# Mutating an antibody against an EthD domain protein

The target is an EthD domain-containing protein from Hypocreomycetidae: MGTITTTALYPRTEGKKFDIDYYIGRHLPLAEKIWGPLGMKDWSVVAFKDDKAGNKPLYRYKVVSRWTSIDAIKKATTTAEGKAVLDDAVNYTDEVPIVLVGEENWSKSVDLARD

The starting antibody Fv, with heavy (HC) and light (LC) chains each numbered sequentially: VH: DVQLQESGPSLVKPSQTLSLTCSVTGDSKGIYFISWIRKFPGNRLEYMGYVSKSGSTRYNPSLKSRISITRDTSKNQYYLDLNSVTTEDTATYYCANSNFDYWGQGTLVTVSA VL: DIVLTQSPATLSVTPGNSVSLSCRASQSIIKLLHWYQQKSHESPRLLIKYANELESGIPSRFSGSGSGTDFTLSINSVETEDFGMYFCQQLFKPPDTFGGGTKLEIK

All structures and binding changes here come from computational predictions, not measurements.

1. HC Y32W with HC S54R renders the binder more potent in the prediction. HC Arg54 replaces serine's hydrogen bonds to target Asp21 with a salt bridge, while HC Trp32 keeps tyrosine's contact with target Ile24 but loses Asp21 and Gly25. The charge pairing may explain the gain, though neither mutation is tested alone. This mutant becomes the parent.

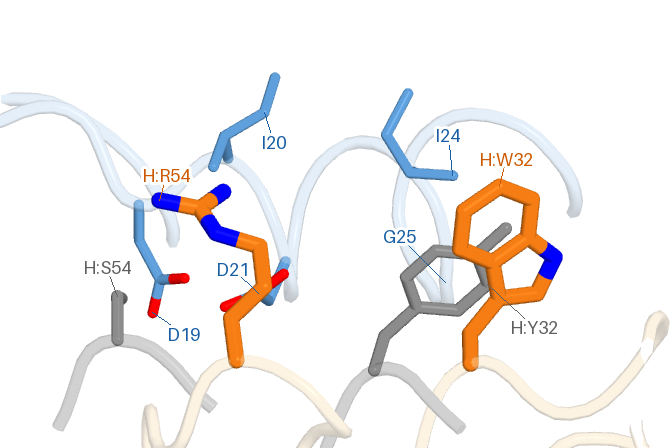
HC Y32W and S54R near target Asp21 and Ile24, with old side chains gray, new ones orange and target residues blue. Only one of the repeated predictions is pictured each time, with dashes for its possible hydrogen bonds; a bond that most other predictions lack is treated as absent in the text.

2. It seems that HC R58K with LC I30K, E53T and D96E is highly unfavorable to predicted binding. The pose shifts, and HC 58 and LC 53 lose their salt bridges to target Asp19 and Lys33, respectively. LC 30 leaves target Ile34 and Glu81 for Ala84 and a bridge to Asp87, which apparently cannot compensate. The parent stays.

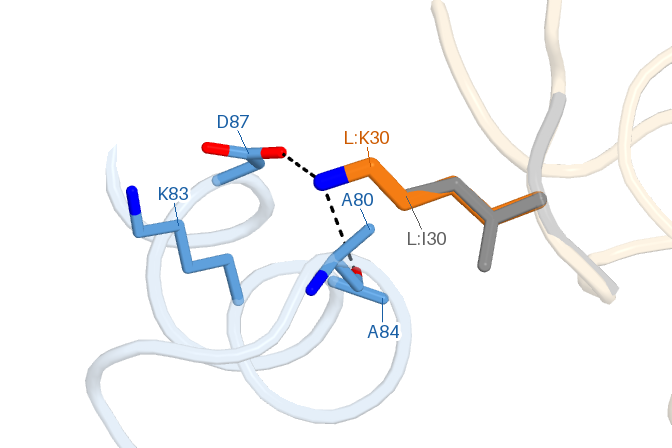
LC I30K near target Ala84 and Asp87, with the old binder overlaid on the new pose.

3. The predicted effect of HC S56F and S98Q on binding is positive. HC Phe56 gives up serine's hydrogen bond to target Asp21 to lie against Phe18 and Asp19. HC Gln98 reaches target Gly25, where serine had no stable contact. Both larger side chains plausibly bury more surface, and both carry forward.

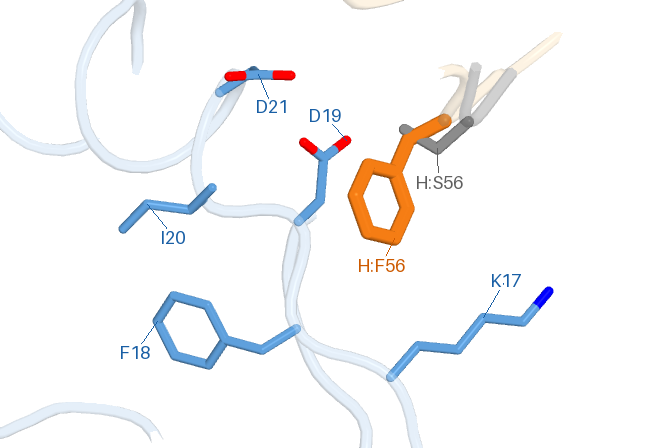
HC S56F near target Phe18 and Asp19, with the old binder overlaid on the new pose.

4. HC Y50N with LC E53D leaves predicted potency about the same. HC 50 loses its hydrogen bond to target Asp19 and its contact with Tyr22, while LC Asp53 preserves the salt bridge to target Lys33. The contacts do not explain why losing the ring is tolerated. The parent stays.

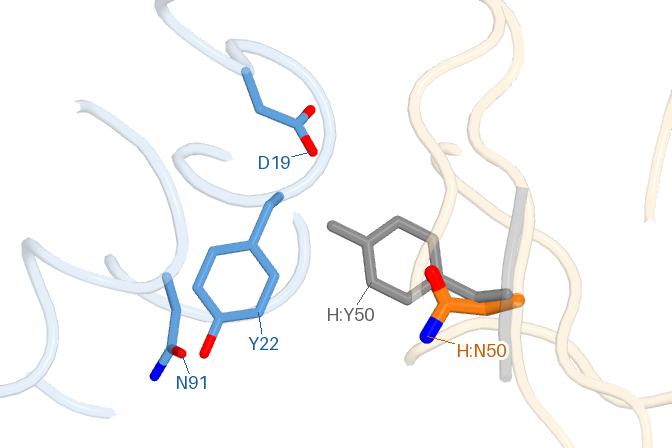
HC Y50N near target Asp19 and Tyr22.

5. Placed in the parent, HC S52D and LC L32Q appear strongly unfavorable to modelled binding. HC Ser52 hydrogen-bonds to target Asp21, whereas aspartate puts a negative charge beside both Asp19 and Asp21, making repulsion a likely cause. LC Gln32 still meets target Leu30, but is a more polar partner for it. Neither is kept.

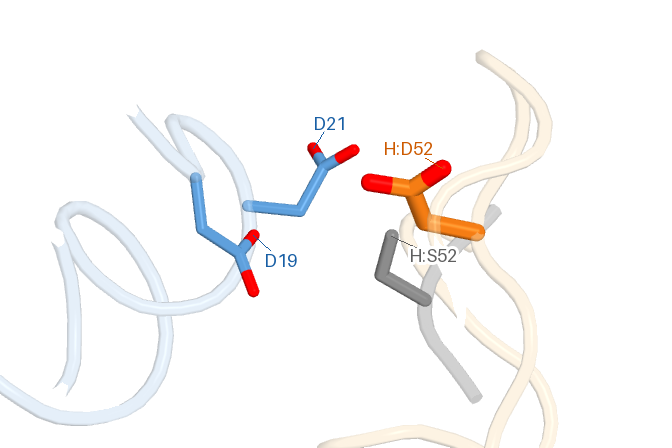
HC S52D beside target Asp19 and Asp21.

6. The computed effect of HC F33K, S52T and R54K with LC F92A is strongly negative. In the parent, HC Phe33 rests against target Tyr22 and Arg26, HC Ser52 and Arg54 engage target Asp21, and LC Phe92 grazes target Ala84. Lysine beside target Arg26 might be repelled, but the mutant has no reliable pose to confirm this. It is dropped.

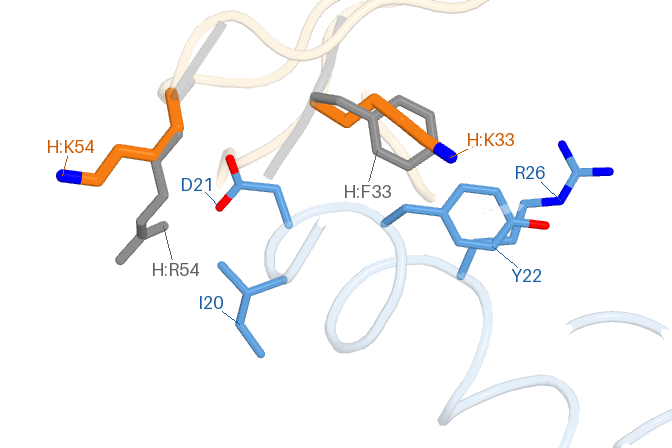
HC R54K and F33K near target Asp21, Tyr22 and Arg26, overlaid on the parent's pose.

7. HC W32Y and F33Y with LC L91N and F92L are predicted to render the binder more potent. Both HC rings keep their target partners: Asp21, Ile24 and Gly25 for HC 32, and Tyr22 and Arg26 for HC 33. LC Asn91 retains a backbone hydrogen bond to target Arg26 without leucine's packing, and LC Leu92 only brushes the target. These modest changes do not clearly explain the gain. This is the new parent.

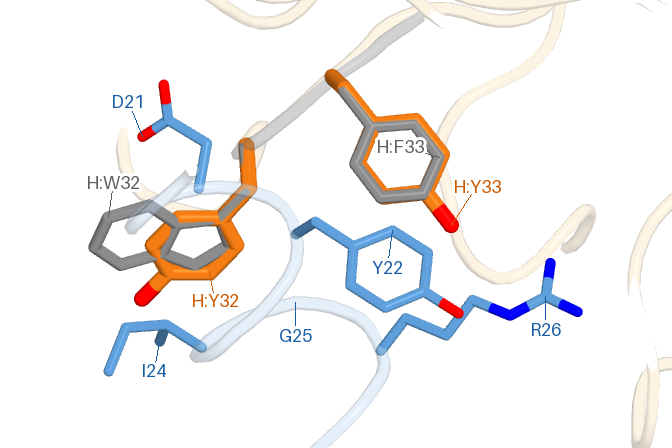
HC W32Y and F33Y near target Tyr22, Ile24 and Arg26.

8. It seems that HC K53R with LC L32M, Y50W and N91Q is inconsequential for predicted binding. HC Arg53 firms a glancing contact with target Asp21 into a backbone hydrogen bond, and LC Met32 adds target Lys33 to Leu30 and Ile34. LC 50 and 91 keep their contacts. These swaps largely preserve the chemistry, and the parent stays.

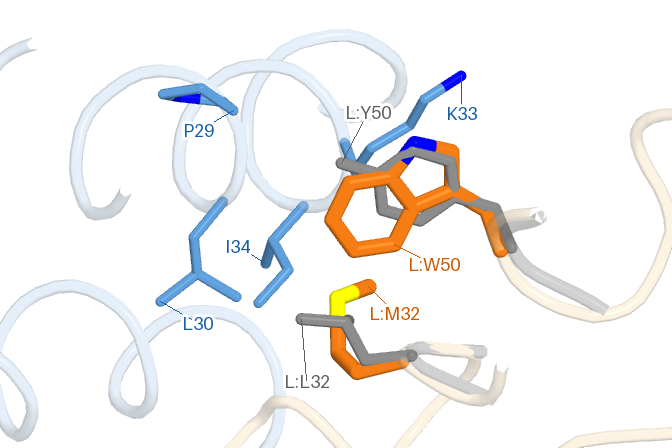
LC L32M and Y50W near target Leu30, Lys33 and Ile34.

9. The effect of HC F56N and LC L92F on modelled binding is negative. HC Asn56 touches only target Asp19, where phenylalanine also covers Lys17 and Phe18. LC Phe92 sits more firmly against target Leu30 and Ala84 than leucine does, so the lost HC ring seems the likelier cause. Neither is kept.

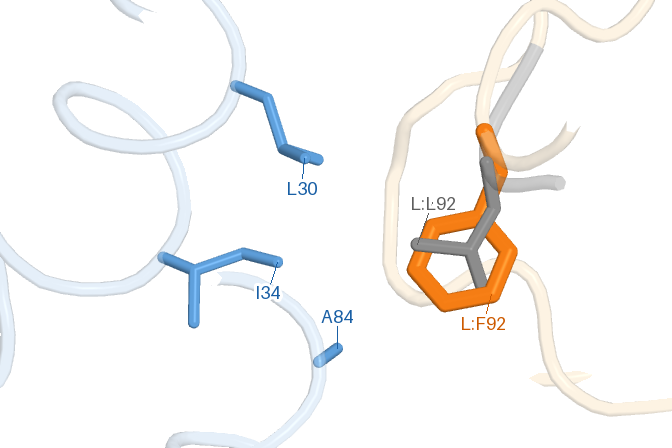
LC L92F near target Leu30 and Ala84.

10. HC K53R and R58Y with LC Y50Q and N91E render the binder far less potent in the prediction. HC Tyr58 loses arginine's hold on target Tyr22 and Asn91. LC Gln50 still meets target Lys33, but that lysine's salt bridge moves from LC Glu53 to LC Glu91. HC Arg53 behaves as in mutant 8, suggesting the cost lies elsewhere. The parent stays.

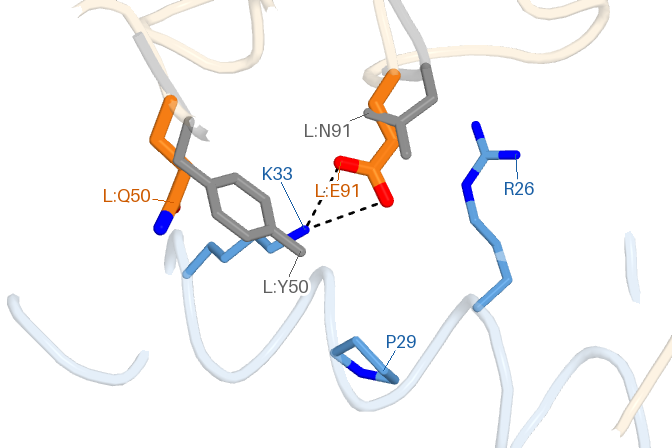
LC N91E and Y50Q near target Arg26 and Lys33.

11. LC E53Y and P94N appear unfavorable to computed binding. LC Tyr53 only skims target Lys33, giving up the salt bridge. LC Asn94 keeps proline's contact with target Asn91 and adds hydrogen bonds to Tyr22, Arg26 and Asn91. These may not repay the lost charge pair or proline's rigidity. Both mutations are dropped.

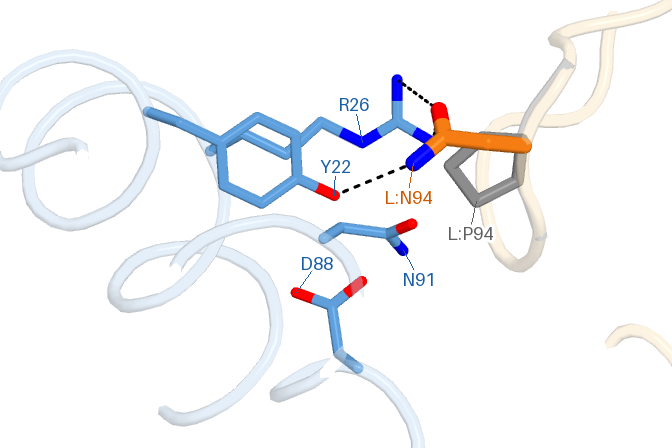
LC P94N near target Tyr22, Arg26 and Asn91.

12. The predicted effect of HC Y50F and S52E with LC I30D and Y50R is strongly negative. No dependable pose emerges, so the parent's contacts are the only clues. HC Phe50 lacks the hydroxyl for bonding to target Asp19, while HC Glu52, LC Asp30 and LC Arg50 would face like charges at target Asp21, Glu81 and Lys33, respectively. The parent stays.

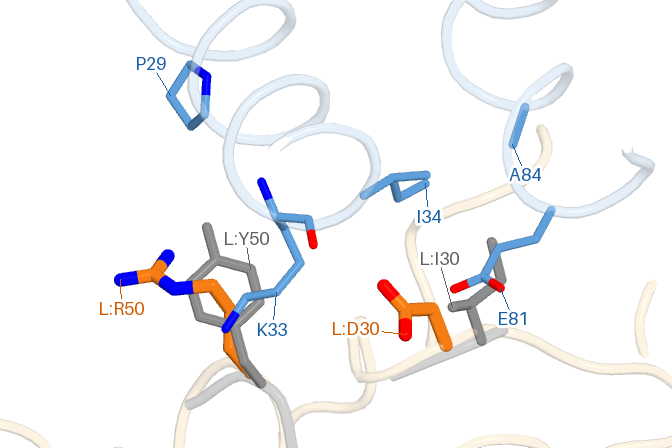
LC I30D and Y50R near target Lys33, Ile34 and Glu81.

13. HC Y50S, F56D, Q98P and N99T are expected to render the binder much less potent. HC Ser50 loses target Asp19 and Tyr22, and HC 98 and 99 loosen from target Gly25. HC Asp56 replaces a broad aromatic contact with a negative charge near target Asp19. Since mutant 4 tolerates a smaller HC 50, that acid is the stronger suspect. Nothing carries forward.

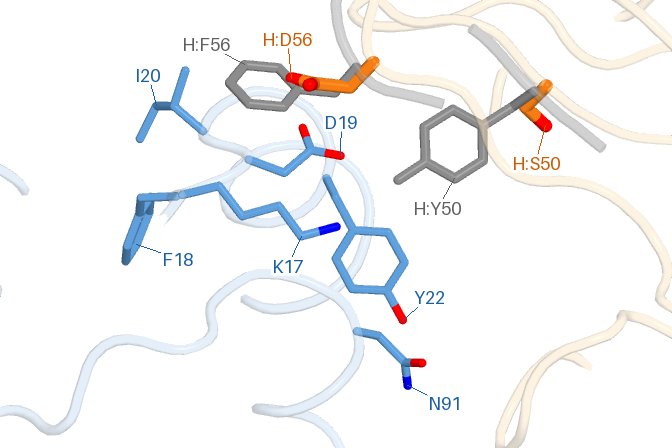
HC F56D and Y50S near target Phe18, Asp19 and Tyr22.

14. It seems that HC Y33F with Y50K is highly unfavorable to predicted binding, and the mutant cannot be placed reliably. Earlier parents accommodate HC Phe33, so suspicion falls on HC Lys50. It replaces a ring touching target Asp19 and Tyr22 with a charge that may be hard to bury. The parent stays.

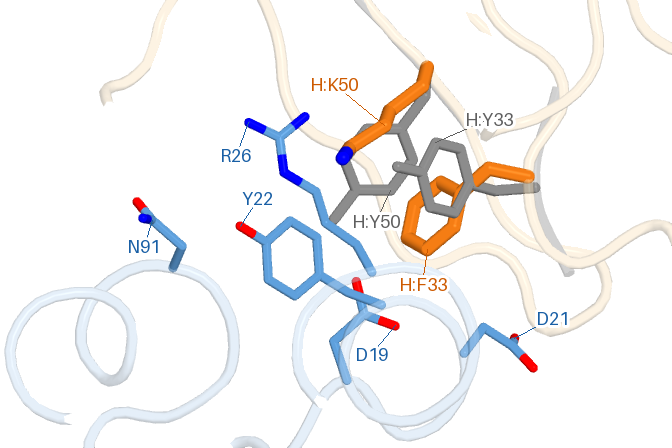
HC Y33F and Y50K near target Asp19, Tyr22 and Arg26, overlaid on the parent's pose.

15. The modelled effect of HC F56Y and R58T with LC P94S and D96Y is strongly negative. HC Tyr56 keeps the ring's contacts, but HC Thr58 loses target Tyr22 and Asn91, and LC Ser94 scarcely reaches that asparagine. LC Tyr96 trades the salt bridge to target Arg26 for hydrogen bonds, probably a poor exchange. The mutant is dropped.

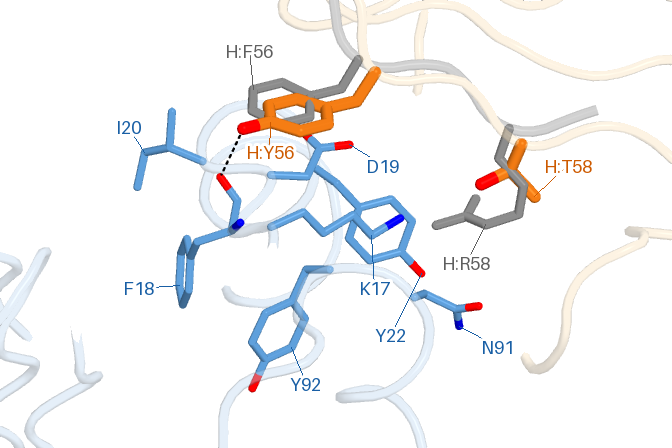
HC F56Y and R58T near target Phe18, Tyr22 and Asn91.

The best design is mutant 7, predicted to bind far better than the start, with a confidently modelled interface. It carries HC F33Y, S54R, S56F and S98Q plus LC L91N and F92L, with HC 32 back at tyrosine.

Its sequence is: VH: DVQLQESGPSLVKPSQTLSLTCSVTGDSKGIYYISWIRKFPGNRLEYMGYVSKRGFTRYNPSLKSRISITRDTSKNQYYLDLNSVTTEDTATYYCANQNFDYWGQGTLVTVSA VL: DIVLTQSPATLSVTPGNSVSLSCRASQSIIKLLHWYQQKSHESPRLLIKYANELESGIPSRFSGSGSGTDFTLSINSVETEDFGMYFCQQNLKPPDTFGGGTKLEIK

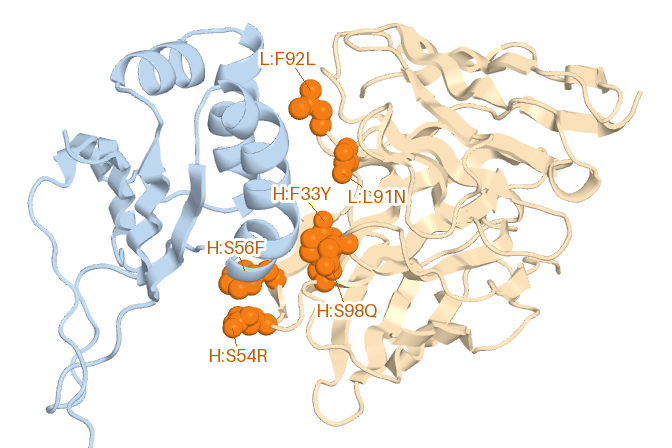
The final complex, with the target pale blue, the binder pale orange and side chains that differ from the start as orange spheres.

So what does this target want? Mutations come in groups here, so individual preferences are inferences. Around target Asp19 and Asp21, the predictions favor a small hydrogen-bonding serine at HC 52 and arginine at HC 54. They also favor aromatic rings: HC 56 over target Lys17 to Asp19, HC 32 by target Ile24, and HC 33 against target Tyr22 and Arg26. HC Arg58 spans target Tyr22 and Asn91, and every mutant replacing it fares much worse.

On the light chain, the predictions favor acids at LC 53 and 96, facing target Lys33 and Arg26, and hydrophobic side chains at LC 30 and 32, by target Ile34 and Leu30. They disfavor acids at HC 52 or 56, lysine at HC 33 or 50, and trading the light chain's salt bridges for extra hydrogen bonds.